Mutational analysis of a nanobody designed against a type III pantothenate kinase

The target was type III pantothenate kinase from Sphaerobacteraceae: MLLVLDVSNRQTAVALFDADRSGPWWISTDPNRTADEVGLLLETLLRHRGVDPTRLRGAVLGSVVPALTRTVSQACARYLGLEPLVVGPGVRTGVRVRTDNPREVGPDRIANALAAFRRYGGPAVVVDFSSTTTFDAVSAQGDYLGSAIAPGLDMASGALAQRAAQLREVELLRPERVIGRNTVAAIQSGLVFGFAALVDGIAERMKSELGGGRVIATGPDVGPVQAEARSIDVVDPMLTLDGLHLIWELNAGEGSSR

The starting nanobody, numbered sequentially along its chain, was: QVKLEESGGGSVQAGGSLRLSCAASGHFSNNAIMGWFRQVPGKEREGVARILLSEGRAWYADSVRDRFTISQDNAKNTVYLQMNSLKLEDTAIYYCTLQPVGRSVVGGYPGVWGQGTQVTVSS

A model of the two together, with the target as the first chain:
Amino acid sequence: MLLVLDVSNRQTAVALFDADRSGPWWISTDPNRTADEVGLLLETLLRHRGVDPTRLRGAVLGSVVPALTRTVSQACARYLGLEPLVVGPGVRTGVRVRTDNPREVGPDRIANALAAFRRYGGPAVVVDFSSTTTFDAVSAQGDYLGSAIAPGLDMASGALAQRAAQLREVELLRPERVIGRNTVAAIQSGLVFGFAALVDGIAERMKSELGGGRVIATGPDVGPVQAEARSIDVVDPMLTLDGLHLIWELNAGEGSSR
Amino acid sequence: QVKLEESGGGSVQAGGSLRLSCAASGHFSNNAIMGWFRQVPGKEREGVARILLSEGRAWYADSVRDRFTISQDNAKNTVYLQMNSLKLEDTAIYYCTLQPVGRSVVGGYPGVWGQGTQVTVSS
């Protein structure tokens, strides 16, 4: 049984990989947590789900929050008796990064590219609806070619509420019509239909540069946009976690992979 | 670089006791996790017990809790598994493991494995 940890800006996903996948379970991402706080959360979560920690043969950690990388590793050692494989420099990823500064590409985006290629083939565009909306281009050979980055849905909604004196934060729901007849409907239209159009526009341009391919969507905020973004071929909520699992397998020794 | 030498396996009647030893040699930090996995032929390996050497904290599988005790002798770089009240289902090959903490992997990731020692419990 493998423990897979994905530390994102807002939430940390916890999953278990065995013959089948269990989870994900979610805890909030708080950079100020101590190793003891994280360790108790992880230990309690596993025990509450009926998982004996001694069944864990390994762990893999992808983190986009530097303050938590060491904290989570220490928590795993002290509370679970495991040292995670931290995805980063010096780790075999199975993905060639063809950008100007390959070290700038986060572990979540590398994991997404690997999983997308292995499950769906290339070329591919991965759209991740998280704190930002990212578009990652994967070649026919599985190479990471580059990206586009847009605001996340929640970021955009918050910006309207903070920066425009007469606007309010609204639920991210599809309005009945694109022409909103009140402020709530107008905001919802711009966010839902506007982001669907943004996704379709960027994905189509990337597919044109790639010579075709599939558009794979992931991330917690895909729901509001999913039905309106016509370019999305597949929604795979487990893409990042599957990619982290594959990276662990590439680095596992013979005795540890069973 | 790191090598693990297991000893103490053998045959015993149900209800009996054995003590396994695992000595670590080579270049490694005392900030490591050591322990045992066991394997019944035709089944997957399962965790039995492990200990964080720096703190002495131990973890036990539910199936061996209160019967098995893991301990360390830091002077000898050795961990012990005291196995009491042995049952037929404890029959397996026992593998010692070592995983470094907070450093680059020593040997293959996720750590180093011993060759295994047979434990056989008979009625």
């Amino acid at each position: 049984m493998l423990l897979v940890l994905d530390v994102s800006n807002r939430q940390t996903a916890v999953a278990l990989f065995d013959a089948d996948r269990s989870g994900p379970w979610w805890i909030s991402t708080d950079p100020n947590r101590t190793a003891d706080e994280v360790g108790l959360l992880l230990e309690t979560l596993l025990r509450h789900r009926g998982v004996d920690p001694t069944r864990l043969r390994g762990a893999v950690l992808g983190s986009v929050v530097p303050a938590l990388t060491r904290t989570v590793s220490q928590a795993c050692a002290r509370y679970l008796g495991l040292e995670p494989l931290v995805v980063g420099p010096g780790v075999r990823t199975g993905v060639r990064v063809r950008t100007d500064n390959p070290r700038e590409v986060g572990p979540d985006r590398i994991a997404n590219a690997l999983a997308a290629f292995r499950r769906y083939g290339g070329p591919a565009v991965v759209v991740d609806f998280s704190s930002t909306t990212t578009f990652d281009a994967v070649s026919a050979q599985g190479d990471y070619l580059g990206s586009a980055i847009a605001p996340g849905l929640d970021m955009a909604s918050g910006a309207l509420a903070q920066r425009a004196a007469q606007l309010r934060e609204v639920e991210l729901l599809r309005p009945e019509r694109v022409i909103g007849r009140n402020t709530v409907a107008a905001i919802q239209s711009g966010l839902v239909f506007g982001f669907a159009a943004l996704v379709d526009g960027i994905a189509e341009r990337m597919k044109s540069e790639l010579g075709g391919g599939r558009v794979i969507a992931t991330g917690p905020d895909v729901g509001p946009v999913q039905a309106e973004a016509r370019s999305i071929d597949v929604v795979d909520p487990m893409l990042t976690l599957d990619g982290l699992h594959l990276i662990w397998e590439l680095n596992a020794g013979e005795g540890s992979s069973r | 670089q790191v090598k693990l030498e297991e000893s103490g396996g053998g045959s015993v009647q149900a209800g009996g006791s054995l003590r396994l030893s695992c000595a670590a040699s080579g270049h490694f930090s005392n900030n490591a996790i050591m322990g045992w996995f066991r394997q019944v032929p035709g089944k997957e390996r399962e965790g039995v017990a492990r200990i964080l050497l720096s703190e002495g904290r131990a973890w036990y599988a539910d199936s061996v809790r209160d019967r098995f005790t893991i301990s360390q002798d830091n002077a000898k770089n050795t961990v012990y598994l005291q196995m009491n009240s042995l049952k037929l289902e404890d029959t397996a090959i026992y593998y010692c493991t070592l995983q470094p903490v907070g450093r680059s992997v020593v040997g293959g990731y996720p750590g180093v494995w011993g060759q295994g020692t047979q434990v056989t419990v008979s009625s």

All structures and binding effects are computational estimates that only experiments could confirm.

The first variant changed the nanobody's Leu52 to Ser in CDR2 and Val101 to Ile in CDR3. The original side chains lay against target Arg78 and Ala77, respectively. Predicted binding stayed about level, and the starting design remained the parent. Ile101 still touched Ala77, whereas Ser52 had no stable partner. Binder Glu55 lost its salt bridge to target Arg78, which new framework salt bridges may have offset.

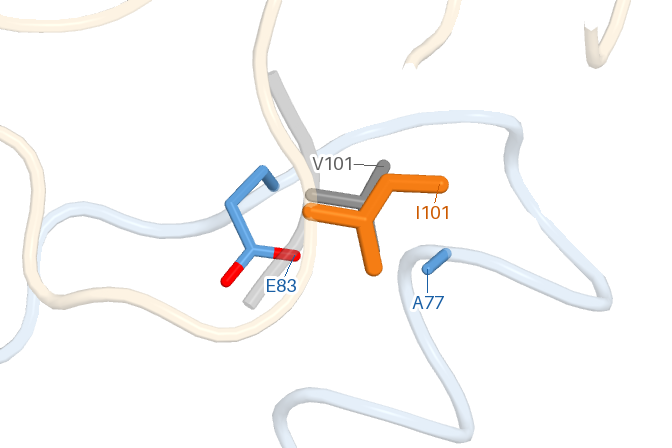
Val101 to Ile near target Ala77 and Glu83, with the old side chain gray, the new one orange and target residues blue. Each close-up shows one of several predicted models, with close polar atoms joined by dashes; only those that persist from model to model count as bonds in the text.

The next variant combined Ile33 to Tyr, Arg57 to His, Gly102 to Leu and Tyr109 to Phe. Ile33, in CDR1, sat against target Ala77, Gly81 and Leu82, and binder Arg57 paired with target Glu43. Gly102 and Tyr109 both hydrogen-bonded to target Glu83. Predicted binding was greatly diminished, and the parent was kept. No reliable pose emerged, although crowding at position 33 and lost polar contacts were plausible causes.

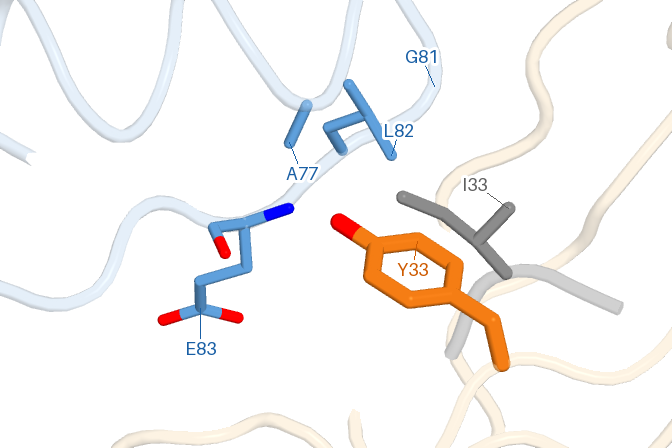
Ile33 to Tyr beside target Ala77, Gly81 and Leu82.

Val106 to Pro and Tyr109 to His were tested together in CDR3. Val106 had no consistent contact, while Tyr109 touched target Leu85 and hydrogen-bonded to the backbone of Ala59, Glu83 and Gly253. This variant was predicted to bind better and became the parent. In a shifted pose, Pro106 rested on target Gly88 and Pro89, while His109 had no steady partner. Proline may have stiffened the loop against this patch, outweighing the lost tyrosine contacts.

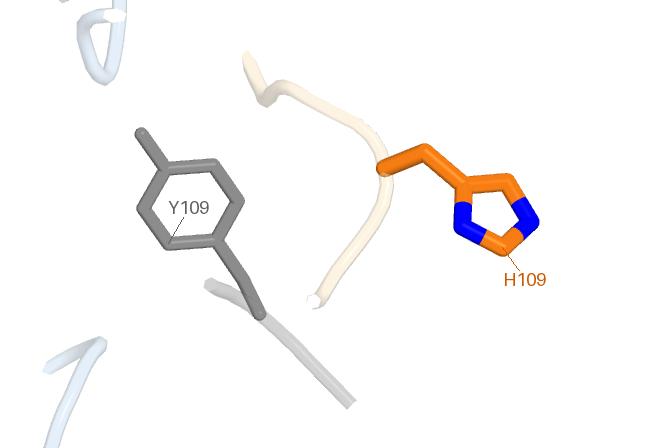
Tyr109 to His, with the old binder superimposed on the new pose.

Another variant carried Arg50 to Asp, Leu52 to Met, Arg57 to Thr and Gln99 to Leu. Arg50, in CDR2, hydrogen-bonded to the backbone of target Pro53, Leu80 and Gly81. Leu52 and binder Arg57 engaged target Arg78, the arginine also pairing with Glu43, and Gln99 touched target Glu83. These mutations were expected to weaken binding severely and were dropped. The complex could not be modelled with confidence. Aspartate cannot donate hydrogen bonds to backbone carbonyls as arginine does, which may have contributed.

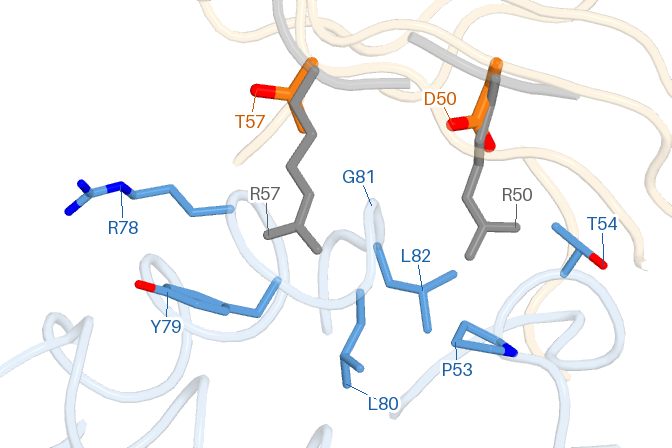
Arg50 to Asp and Arg57 to Thr, overlaid on the earlier pose near target Pro53 and Arg78 to Leu82.

Trp59 to Leu in CDR2 was paired with Arg103 to Gln in CDR3. Trp59 covered target Arg78 to Gly81 and hydrogen-bonded to the Tyr79 backbone, whereas Arg103 only grazed target Glu83. Computed binding went up, and both mutations were carried forward. Leu59 touched target Thr54 and Leu80, and Gln103 had no stable contact. The pose moved, bringing binder Ile33 and Leu52 onto target Ala77. The smaller residue at 59 possibly let the nanobody settle against this helix end.

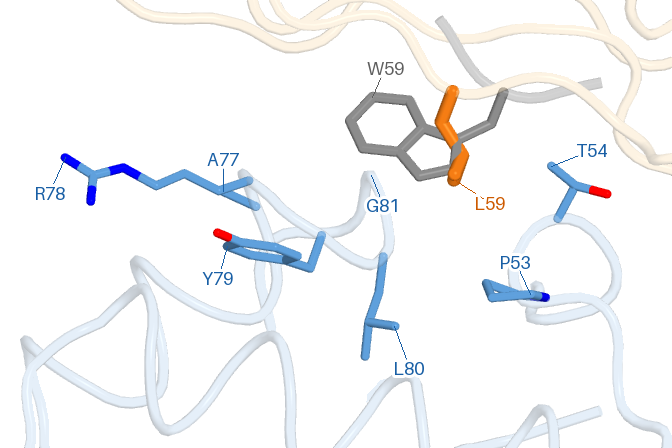
Trp59 to Leu among target Thr54 and Ala77 to Gly81.

Leu59 to Val was then combined with Ser104 to Gly, Gly108 to Pro and Gly111 to Arg. Leu59 contacted target Thr54 and Leu80, the Gly108 backbone hydrogen-bonded to target Ala59 and Trp248, and the other two had no steady partners. Predicted binding was enhanced, making this the new parent. After a further shift, Val59 lay on target Tyr79, Leu80 and Gly81, Pro108 met target Leu85, and Arg111 hydrogen-bonded to the backbone of target Arg57. Binder Pro106 regained target Gly88 and Pro89, and Gly107 formed a backbone hydrogen bond with target Val86. A closer CDR3 fit was a likely reason, though no mutation was isolated.

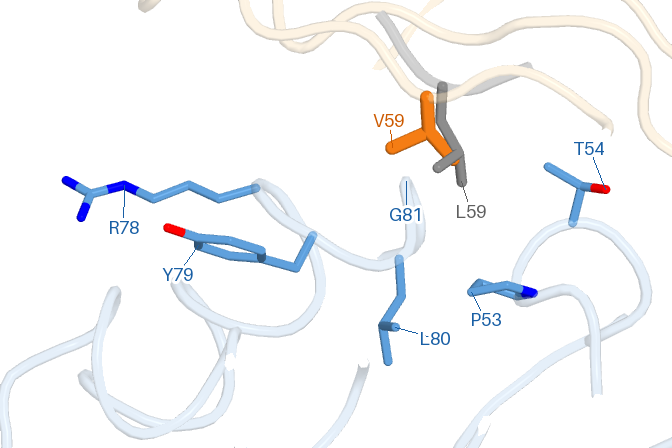
Leu59 to Val beside target Tyr79, Leu80 and Gly81.

Gly104 to Ser and Pro106 to Val restored two starting residues. Gly104 lightly brushed target Thr69, Arg70, Ser73, Glu83 and Val86, and Pro106 lay on target Gly88 and Pro89. The variant was predicted to bind worse than the parent and was discarded. Val106 kept both contacts, but Ser104 had no stable partner and binder Gly102 lost its bond to target Glu83. The glycine and proline may therefore have mattered through loop shape.

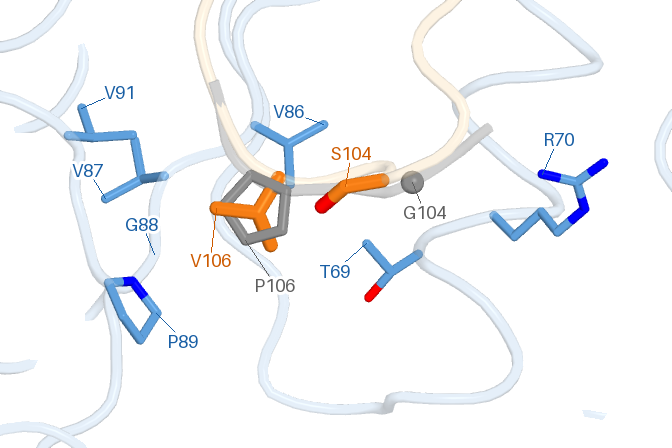
Pro106 to Val and Gly104 to Ser near target Arg70, Gly88 and Pro89.

A further variant introduced Leu52 to Tyr, Arg57 to Asp, Gln99 to Val and Pro106 to Trp. Leu52 touched target Ala77 and Arg78, and binder Arg57 now formed a salt bridge with target Asp36. Gln99 hydrogen-bonded to the target Glu83 backbone, and Pro106 covered target Gly88 and Pro89. The set was expected to make binding much weaker and was not retained. Packing largely persisted, with Trp106 also reaching target Val86, but the salt bridge and hydrogen bond disappeared. Added bulk apparently could not replace them.

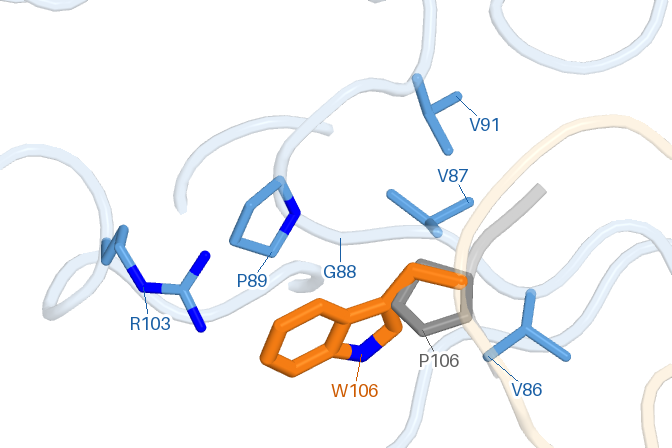
Pro106 to Trp beside target Val86, Gly88 and Pro89.

Ile33 to Asn was tested with Val101 to Tyr. Ile33 packed against target Ala77, Gly81 and Leu82, and Val101 against target Glu83. Computed binding fell sharply, leaving the parent in place. In an altered pose, Asn33 hydrogen-bonded to the Ala77 backbone but lost Leu82, while Tyr101 touched Ala77 and Glu83. A polar amide was probably a poor match for this nonpolar patch, although the tyrosine could also have displaced the binder.

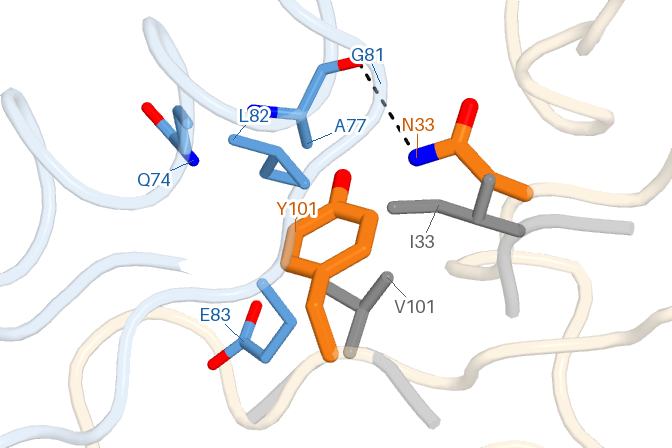
Ile33 to Asn and Val101 to Tyr near target Ala77, Gly81, Leu82 and Glu83.

Arg50 to Gln was combined with Gly104 to Asp. Arg50 hydrogen-bonded to the backbone of target Leu80 and Gly81, and Gly104 skimmed the surface around target Glu83. Predicted binding was much diminished, and neither mutation was kept. No dependable pose was obtained. A shorter, neutral glutamine may have served the helix-end carbonyls poorly, and aspartate may have been crowded or repelled near Glu83.

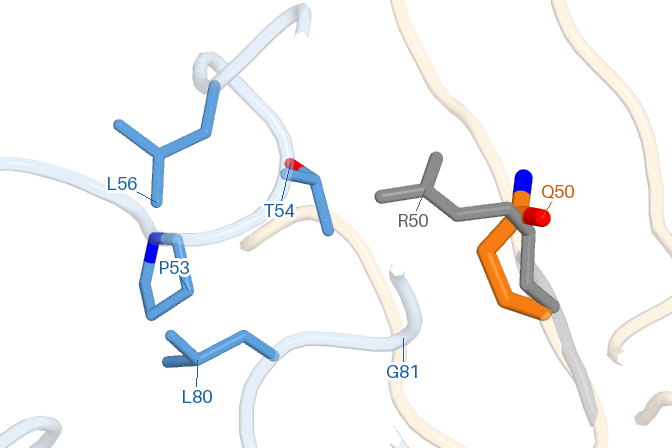
Arg50 to Gln, overlaid on the earlier pose near target Leu80 and Gly81.

Ile33 to Phe was next joined by Gly102 to Gln, Gly104 to Arg and Gly107 to Gln. Ile33 occupied the patch at target Ala77, Gly81 and Leu82. The backbones of Gly102 and Gly107 bonded to target Glu83 and Val86, respectively, with Gly104 making only faint contact. The variant was predicted to be a far poorer binder, so the parent stood. Its placement was uncertain, but long side chains in place of three glycines could have kept CDR3 from lying close to the target.

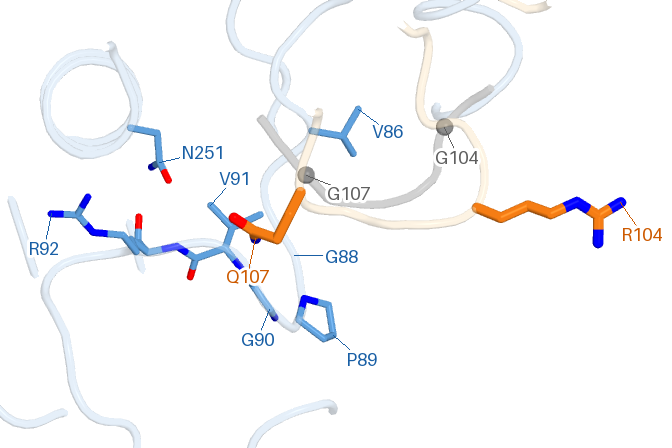
Gly104 to Arg and Gly107 to Gln, overlaid on the earlier pose near target Val86, Gly88 and Pro89.

Another pair was Val59 to Pro and Val105 to Glu. Val59 rested on target Tyr79, Leu80 and Gly81, while Val105 scarcely reached target Val86. These mutations were expected to make little difference to binding, and the parent was unchanged. Pro59 contacted target Thr54 and Tyr79, and Glu105 remained marginal. Position 59 seemed to accept another compact nonpolar residue, and position 105 was probably exposed enough to tolerate a charge.

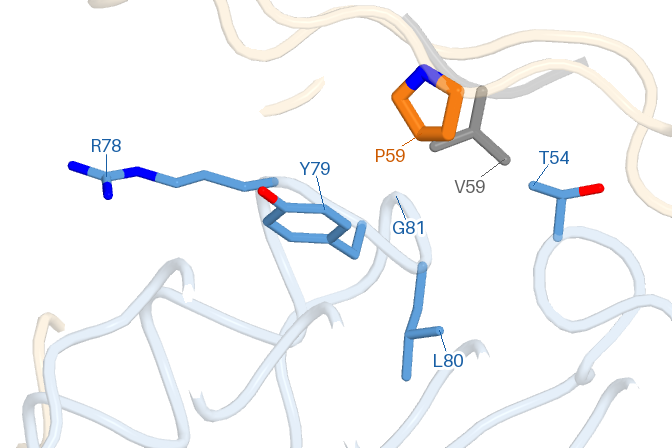
Val59 to Pro near target Thr54 and Tyr79 to Gly81.

The following variant contained Arg57 to Asn, Val59 to Ser, Gln99 to Lys and His109 to Val. Binder Arg57 paired with target Asp36, Val59 covered target Tyr79 to Gly81, and Gln99 and His109 both touched target Glu83. Modelled binding dropped steeply, and the variant was set aside. With the pose shifted, Asn57 only grazed target Arg78 and Ser59 had no stable contact. Lys99 and Val109 bonded instead to the backbone of target Ser257 and Gly255. These contacts near the target's C-terminus apparently did not compensate for the losses.

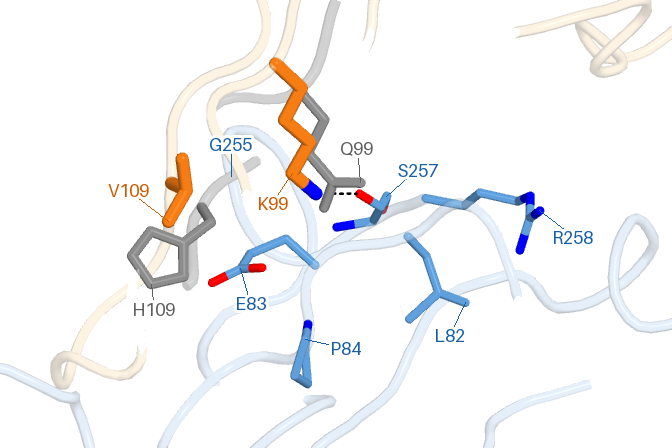
Gln99 to Lys and His109 to Val near target Glu83, Gly255 and Ser257.

Arg50 to Leu was paired with Gly104 to Glu. In the parent, Arg50 bonded to the backbone of target Leu80 and Gly81, and Gly104 passed close to target Glu83 and Val86. Predicted binding was strongly reduced, and the parent was retained. The nanobody adopted a different pose, with Leu50 lacking a steady partner and Glu104 brushing target Pro24 and Trp26. Every replacement of Arg50 had fared badly in the predictions, suggesting an anchoring role, although each came with other mutations.

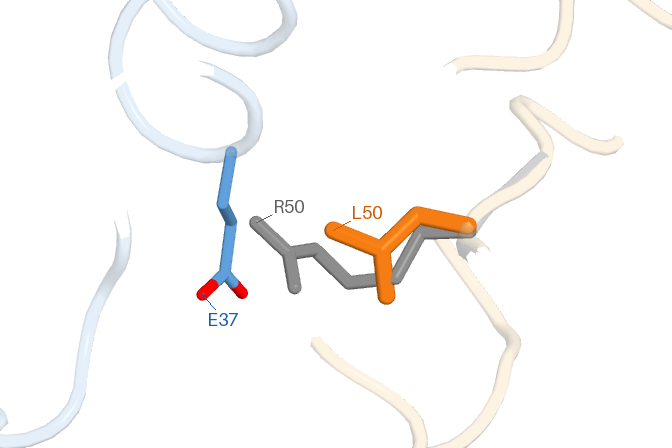
Arg50 to Leu near target Glu37, with the old binder superimposed on the new pose.

Ile33 to Ser was tested with Gly107 to Ser. Ile33 contacted target Ala77, Gly81 and Leu82, and Gly107 shared a backbone hydrogen bond with target Val86. The variant was predicted to bind far worse than the parent and was not adopted. Ser33 hydrogen-bonded to the Gly81 backbone but gave up the nonpolar packing. Ser107 lost the Val86 bond, and binder Pro108 left target Leu85. Even a small side chain at 107 may have lifted the loop away.

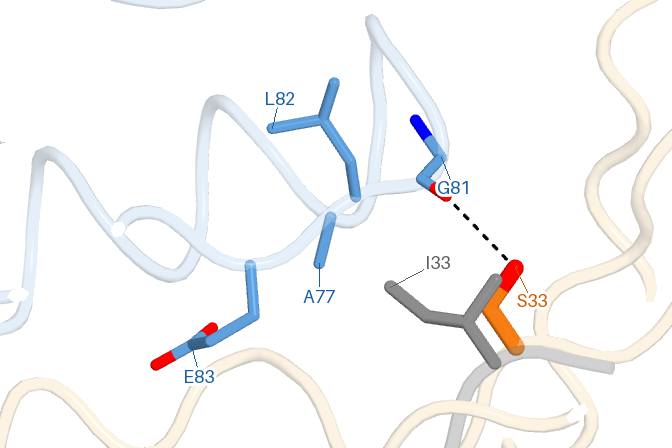
Ile33 to Ser beside target Ala77, Gly81 and Leu82.

The best design was the sixth variant, which had a confidently modelled interface and was predicted to bind far better than the start. It carried Val59, Gln103, Gly104, Pro106, Pro108, His109 and Arg111: QVKLEESGGGSVQAGGSLRLSCAASGHFSNNAIMGWFRQVPGKEREGVARILLSEGRAVYADSVRDRFTISQDNAKNTVYLQMNSLKLEDTAIYYCTLQPVGQGVPGPHPRVWGQGTQVTVSS

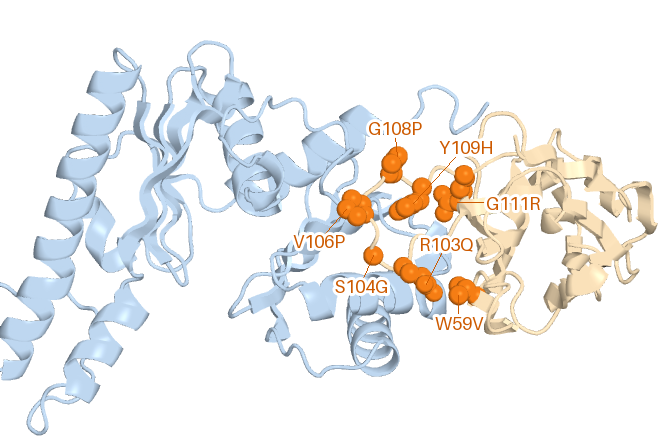
The final complex, with the target pale blue, the binder pale orange and side chains that differ from the start shown as orange spheres.

Overall, the predictions favored a binder that gripped the helix end and following loop from target Ala77 to Pro89, although no mutation was tested alone. At the helix end, they favored a medium-sized aliphatic residue at binder position 33, arginine at 50 to bond with the Leu80 and Gly81 backbone, and a compact nonpolar residue at 59. Salt bridges from binder Glu55, Arg57 and Asp62 to target Arg78, Asp36 and Arg47, respectively, flanked this core. Along the loop, they favored Gln99 bonding to the target Glu83 backbone, glycines at 102, 104 and 107 for close approach, and prolines at 106 and 108 against target Gly88, Pro89 and Leu85. The changes to avoid, on these predictions, were polar or aromatic residues at 33, replacement of the binder's Arg50 or Arg57, and added side chains at those three glycines.